A bulky tryptophan, set in a strand and flanked in space by helices and loops, marks the site considered here on an ASCH domain-containing protein from Methanocella paludicola. The binder is a 92-residue minibinder. All structures and outcomes below come from computational prediction, and none has been tested experimentally.

Target sequence: MLRAIGMVDESVEKMWKDYLKSAGVSSATYTAWQFGRTPEVADELAALVIEGRKRATTGLAFEYELEGEPLPKKGDLSIVLGGDGRARCIIRTTSVRIMPFGDVPEEFAWKEGEDDRSLRSWREVHERVFTLDCESIGRKFGPDMQVVCEEFEVVFQ

Starting binder: MTKEEKIEKSLEKYSEIYLEGVNIYEDDEGKIKYIEVPLPRLGGNPKWRRFESEDGLDEFVEFAVKNTGLPKEEFMKFFKEKLKEKKKEKKK

Modelled complex:
């Protein structure tokens, strides 16, 4: 290790190697990240993913461009982390749609699987989170802003 | 804007991600096994992208060049300098 601070937990490497062995796949890249902003939310959302309830996630489209991050694409593999930074499962992206926030349909909110799975609850939570994100860079969030609607499935745990 | 000014602006924007913030894992012989890149996320923990395999360094370089806009030769020069600095810090 050339840098210790901000390192990904060793459980990530272990899970990845176990997955490659089980799947018979060779891959040079994947991502590792947590849902939510706090350890408690990260654990909660990871549990929803593992039980099959949470099958989607939403991000602001301009964040990808701003930071030079590639948009997600079908087939991408991610290791979902808990609040302690440890690997919980591997998901594969199955669908990506980009649309205005205000156009996100009820069926997508249901797939995201959070809270009561209603569109109302989905809008309330994501509007709050995206407002904080926008304010952090001097921008104002609005319903015409593009969001990346990503669907996924658990492929290893 | 001159070529040098474009390079300097790119470094100001991207060096923390692609130079300062990367984690590099080497085997006992000093060969790079994989590289982790801390892709930023607004208001949250970074998304770590990992490049591993015998081709991982090449893939990391292609990824970094694409996302920084730096010429490949300039990126490689800065990366090699930073790698030397990180190895010195590890030995301390």
């Amino acid at each position: 290790m050339l840098r210790a601070i901000g390192m990904v937990d060793e459980s990530v490497e272990k899970m990845w190697k176990d997955y490659l062995k089980s799947a018979g796949v060779s891959s040079a890249t994947y991502t590792a990240w947590q849902f939510g902003r706090t350890p408690e939310v990260a654990d909660e959302l990871a549990a929803l993913v593992i039980e099959g309830r949470k099958r989607a996630t939403t991000g602001l489209a301009f964040e990808y461009e701003l930071e030079g991050e590639p948009l997600p694409k079908k087939g991408d593999l991610s290791i979902v982390l808990g609040g302690d930074g440890r690997a919980r499962c591997i998901i594969r992206t199955t669908s990506v749609r980009i649309m205005p926030f205000g156009d996100v349909p009820e069926e997508f909110a249901w797939k995201e699987g959070e809270d009561d799975r209603s569109l109302r609850s989905w809008r309330e939570v994501h509007e709050r989170v995206f407002t904080l994100d926008c304010e952090s860079i001097g921008r104002k969030f609005g319903p015409d802003m593009q969001v990346v609607c990503e669907e996924f499935e658990v492929v290893f745990q | 804007m001159t070529k040098e000014e474009k390079i300097e602006k790119s470094l100001e924007k991207y060096s923390e991600i692609y130079l300062e913030g990367v984690n590099i894992y080497e085997d006992d012989e000093g060969k790079i096994k994989y590289i982790e890149v801390p892709l930023p996320r607004l208001g949250g923990n970074p998304k770590w992208r990992r490049f591993e395999s015998e081709d991982g360094l090449d893939e990391f370089v292609e990824f970094a060049v694409k996302n920084t806009g730096l010429p490949k030769e300039e990126f490689m020069k800065f990366f090699k300098e930073k790698l030397k600095e990180k190895k010195k810090e590890k030995k301390k």

The binder's third strand initially pairs with the target strand that carries this tryptophan, Trp33, while the loop before it reaches across to the target's Glu63 and Asp133. Each round changes the binder and is compared with the best design so far.

The first round makes N23F/E52Q. Asn23, in the binder's first strand, grazes target Arg3 and Gly6, and Glu52, in a loop, has a backbone hydrogen bond to target Ala28. Predicted binding is weaker. The variant cannot be placed reliably, and either the added bulk or the lost charge could be responsible.

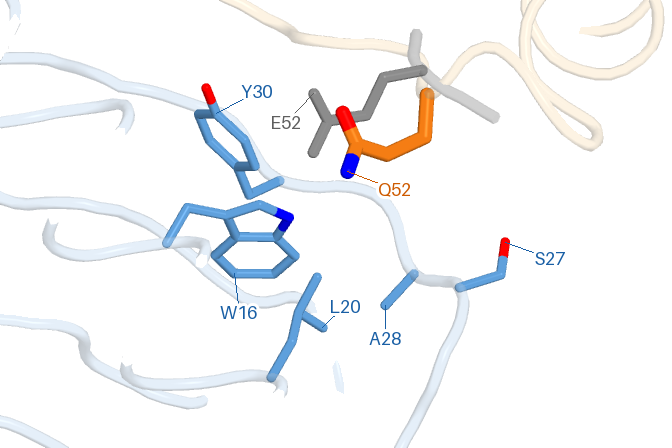
E52Q beside target Trp16, Ala28 and Tyr30, with the old side chain gray, the new one orange and target residues blue. Throughout, dashed lines are the polar contacts of just the one model drawn; some don't hold up in repeat predictions, and the text doesn't count them.

V22F/K87R alters a loop valine and a third-helix lysine, which brush target Arg3 and Leu2, respectively. The pair is expected to hurt. No dependable binding arrangement emerges, which such marginal contacts do not explain.

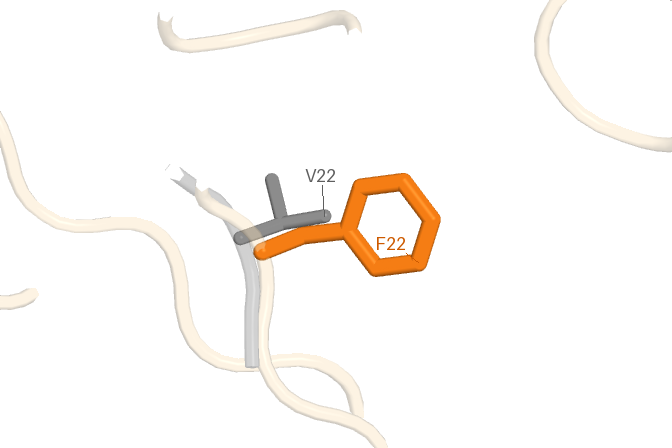
V22F, with no target residue near enough to draw.

Next comes K47V/F63E. Lys47, in the binder's third strand, lies against target Thr31 and Trp33 and forms a salt bridge with Glu69; Phe63, in the second helix, rests on target Pro70. The predicted effect is negative, and the binder's position becomes uncertain. Removing a positive charge and adding a negative one near target Glu69 may be costly, as may the lost packing.

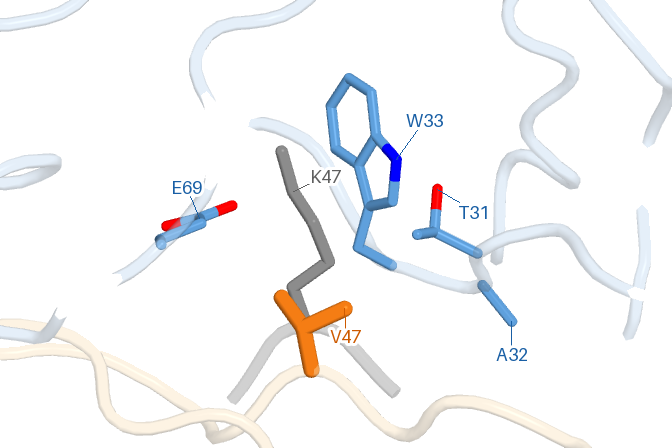
K47V, overlaid on the earlier design's pose, with target Thr31, Trp33 and Glu69.

In G43K/F51V, loop residue Gly43 starts out just within reach of target Arg37 and Asp133, and strand residue Phe51 covers target Thr29. The swaps are predicted to weaken binding and leave no trustworthy pose. Lysine might be repelled by Arg37, or valine might cover Thr29 poorly.

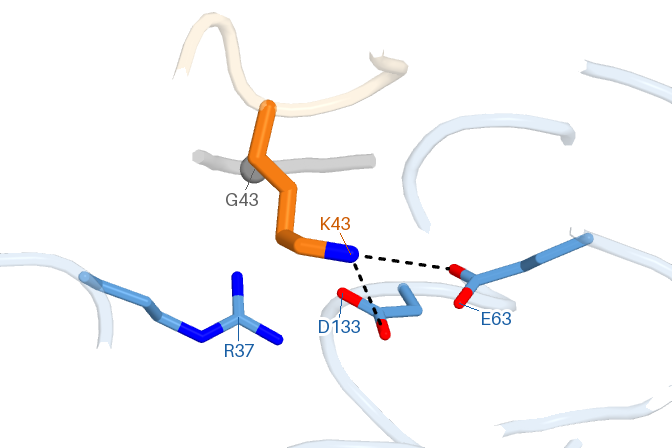
G43K near target Arg37, Glu63 and Asp133.

L42Y replaces a loop leucine nestled against target Glu63, Asp133 and Ile137. Binding is predicted to be weaker. With no reliable complex to inspect, one can only infer that this recess suits a compact aliphatic group better than a long, rigid ring with a polar tip.

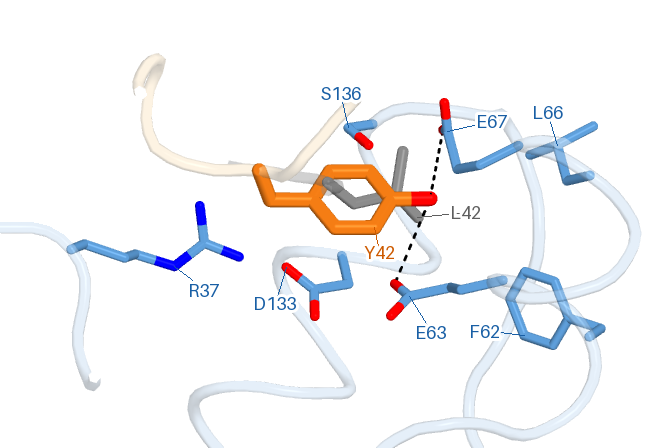
L42Y among target Phe62, Glu63, Leu66 and Asp133.

R49Y changes a third-strand arginine that leans on target Thr31. The swap is predicted to strengthen binding and is carried forward. Tyr49 keeps that contact, extends to target Glu69 and Pro70, and hydrogen bonds to Glu69. Its ring probably supplies a broad packing face while its hydroxyl serves the carboxylate. Elsewhere, binder Asn45 gains a hydrogen bond to the backbone of target Arg37.

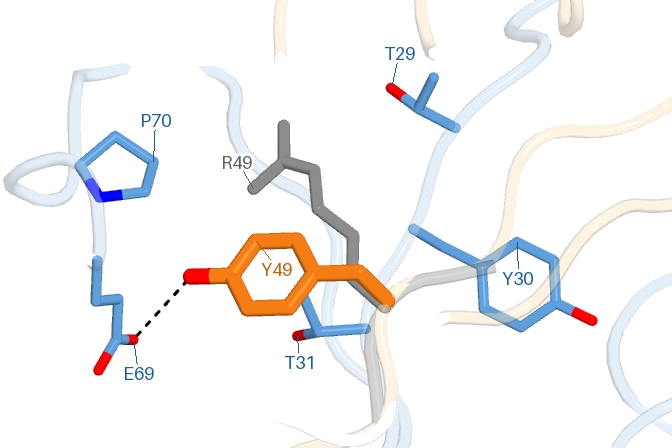
R49Y with target Thr31, Glu69 and Pro70.

E52M acts on the loop glutamate, which now packs against and hydrogen bonds to target Tyr30 while keeping its backbone bond to Ala28. The predicted effect is strongly negative, with no credible placement of the binder. Methionine cannot replace the carboxylate's hydrogen bonding. The earlier glutamine variant also fits a preference for glutamate, although it carried a second swap.

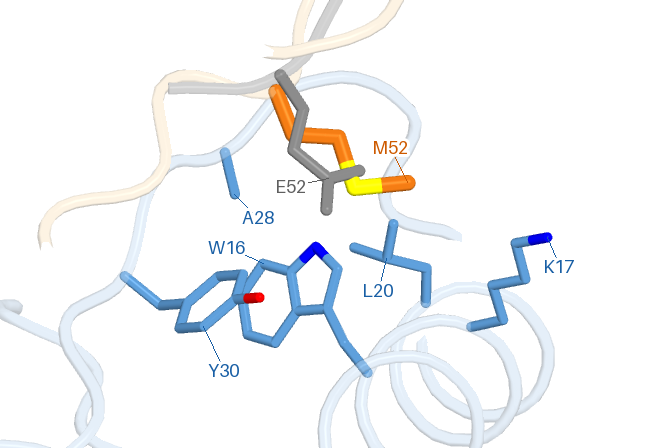
E52M near target Trp16, Ala28 and Tyr30.

Y18L/G21D falls in the binder's first helix, where Tyr18 skims target Gly68 and Gly21 has no lasting partner. Predicted binding is weaker. Leu18 makes no steady contact, Asp21 settles against target Arg3, and binder Glu20 gains a salt bridge to that arginine, while binder Pro40 leaves target Leu2. These mixed changes do not clearly account for the result.

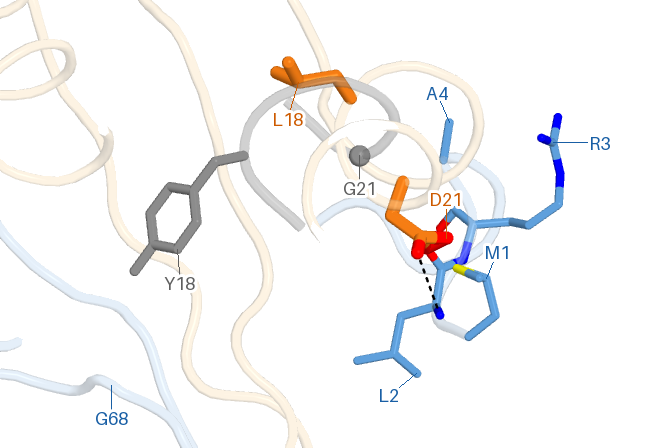
G21D and Y18L with target Leu2, Arg3 and Gly68.

P46L replaces the loop proline just before the binder's third strand, in only faint contact with target Ala32 and Trp33. It is expected to hurt badly. The complex is no longer modelled with confidence, perhaps because proline's restricted backbone shapes the entry into the pairing strand.

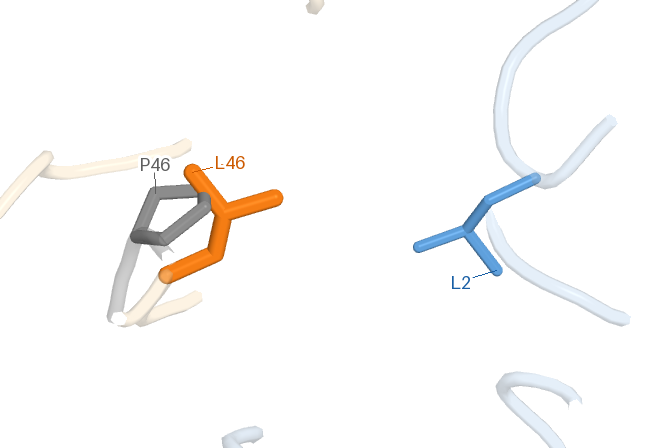
P46L with target Leu2.

L39I/N67S involves Leu39, a second-strand residue lying on target Glu69, and Asn67, a second-helix residue that touches target Gly68 and hydrogen bonds to its backbone. Predicted binding is stronger, and both swaps are kept. Ile39 packs against target Glu67, Ser67 only brushes Glu67 and Gly68, and binder Leu42 gains contact with target Phe62 and Ile137. The binder may seat better around this target loop, though neither swap can be credited alone.

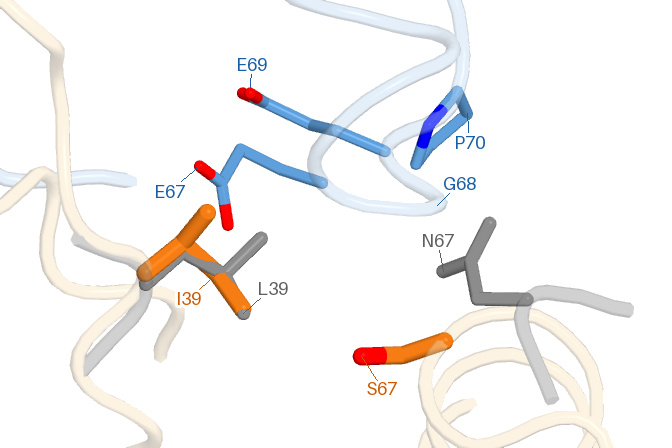
N67S and L39I along the target loop from Glu67 to Pro70.

G43S revisits the loop glycine at the fringe of target Arg37 and Asp133. Predicted binding is essentially unchanged, and the swap is dropped. Ser43 meets Arg37, but binder Leu42 loses target Ile137, so gain and loss may cancel.

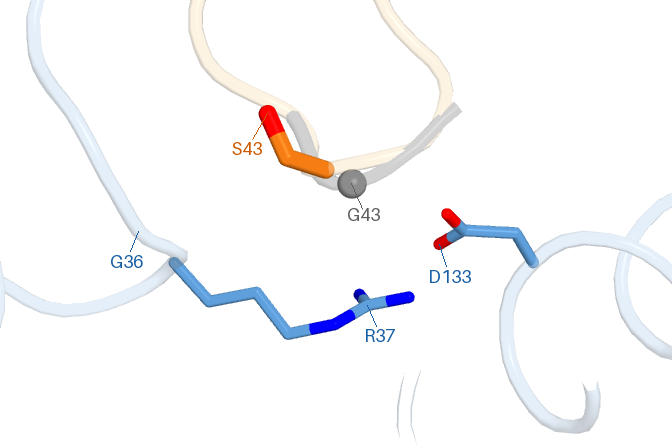
G43S beside target Gly36, Arg37 and Asp133.

In K13P/E59D, Lys13 of the first helix lightly touches target Leu66 and Glu67, while Glu59 of the second packs against and hydrogen bonds to target Thr29. The predicted effect is neutral, and neither swap is retained. Pro13 has no stable partner, and binder Tyr34 loses target Glu13. Asp59 keeps the hydrogen bond, suggesting that a shorter acid suffices.

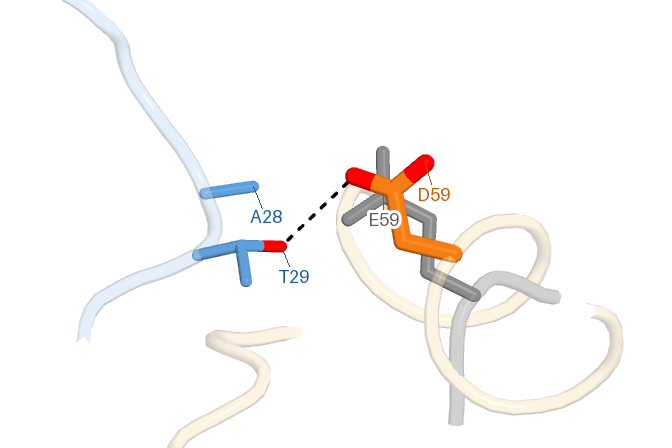
E59D with target Ala28 and Thr29.

Y34M/G43D changes Tyr34, a second-strand residue that contacts and hydrogen bonds to target Glu13, along with the glycine near target Arg37 and Asp133. The combination is expected to help and joins the best design so far. Met34 has no persistent contact, whereas Asp43 lies against Arg37. Binder Arg41 trades a hydrogen bond to target Gln34 for a salt bridge to Glu63, and binder Leu42 reaches target Leu66. An acid beside Arg37 would fit the neutral serine and the poorer lysine variant, but the methionine may also contribute.

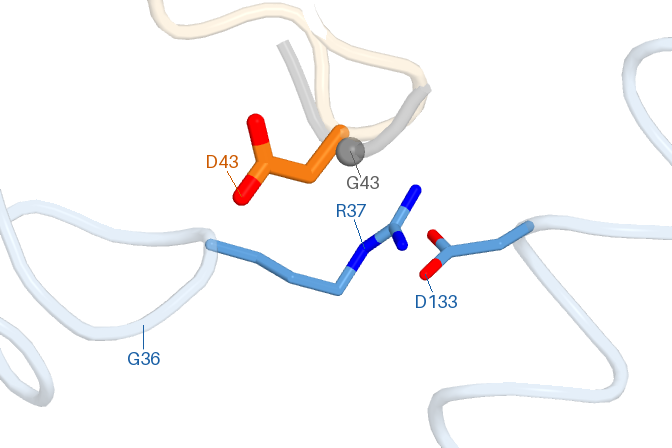
G43D next to target Gly36, Arg37 and Asp133.

K82Y concerns a third-helix lysine with no regular target contact. It makes no appreciable difference to predicted binding and is set aside. Tyr82 also stays clear of the target, which probably explains the indifference.

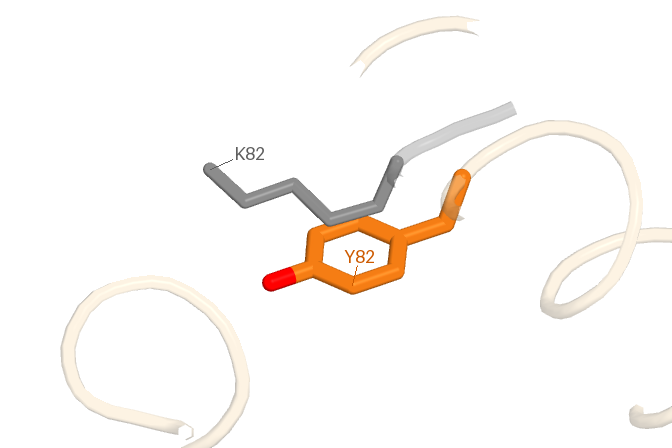
K82Y, with no target residue within drawing range.

S53G/K66E alters Ser53, a loop residue resting on target Ala28, and Lys66, a second-helix residue grazing target Gly68. Predicted binding stays about level, and the pair is not adopted. Gly53 just reaches target Ser27 and Glu66 has no steady partner. Binder Ile39 and Leu42 also shed some packing, a loss that leaves no evident mark on the outcome.

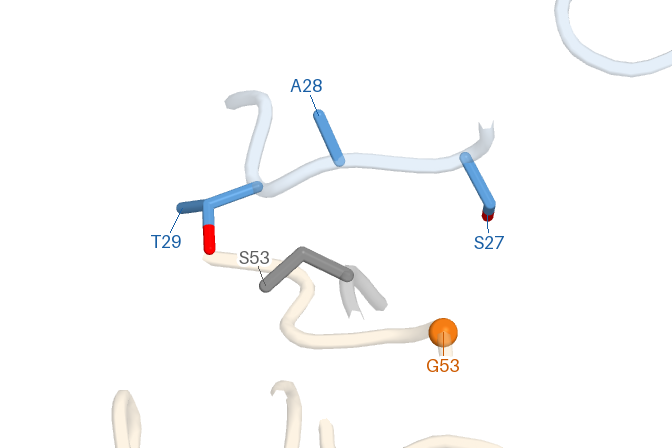
S53G near target Ser27, Ala28 and Thr29.

The best design overall carries Y34M/L39I/G43D/R49Y/N67S. Its interface is modelled with confidence, and its predicted binding is much stronger than that of the starting binder.

Final binder: MTKEEKIEKSLEKYSEIYLEGVNIYEDDEGKIKMIEVPIPRLDGNPKWYRFESEDGLDEFVEFAVKSTGLPKEEFMKFFKEKLKEKKKEKKK

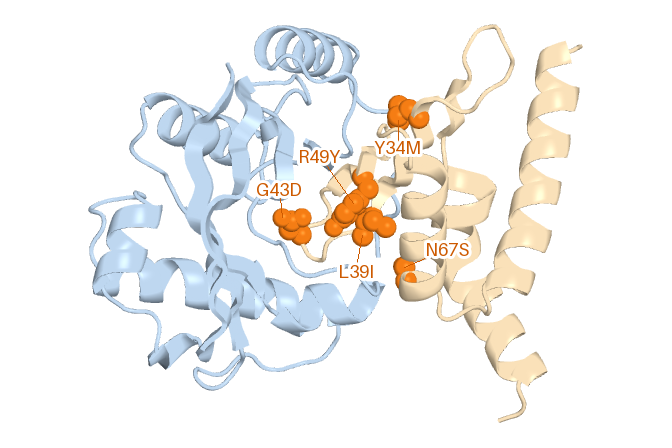
The final complex, with the target pale blue, the binder pale orange and side chains that differ from the start as orange spheres.

Against this target, the predictions favor a binder strand whose backbone pairs with target Tyr30 and Ala32 through Arg50 and Trp48, the latter also covering the target's Gly6 to Val8. Target Glu69 is well served by a lysine at binder position 47 and a tyrosine at 49, which combine charge or hydrogen bonding with packing on target Thr31. Binder Phe51 and Phe63 cover target Thr29 and Pro70, though neither was tested alone.

In the preceding binder loop, the predictions favor leucine at 42, against target Phe62, Glu63 and Leu66, and proline at 46. With less certainty, they favor arginine at 41 toward target Glu63, aspartate at 43 toward target Arg37 and isoleucine at 39 along target Glu67 and Glu69. Binder position 52 appears to need a hydrogen-bonding side chain such as glutamate, which ends up bonded to target Trp16. The clearest swaps to avoid are tyrosine at 42, leucine at 46 and methionine at 52, with lysine at 43 and K47V/F63E also suspect.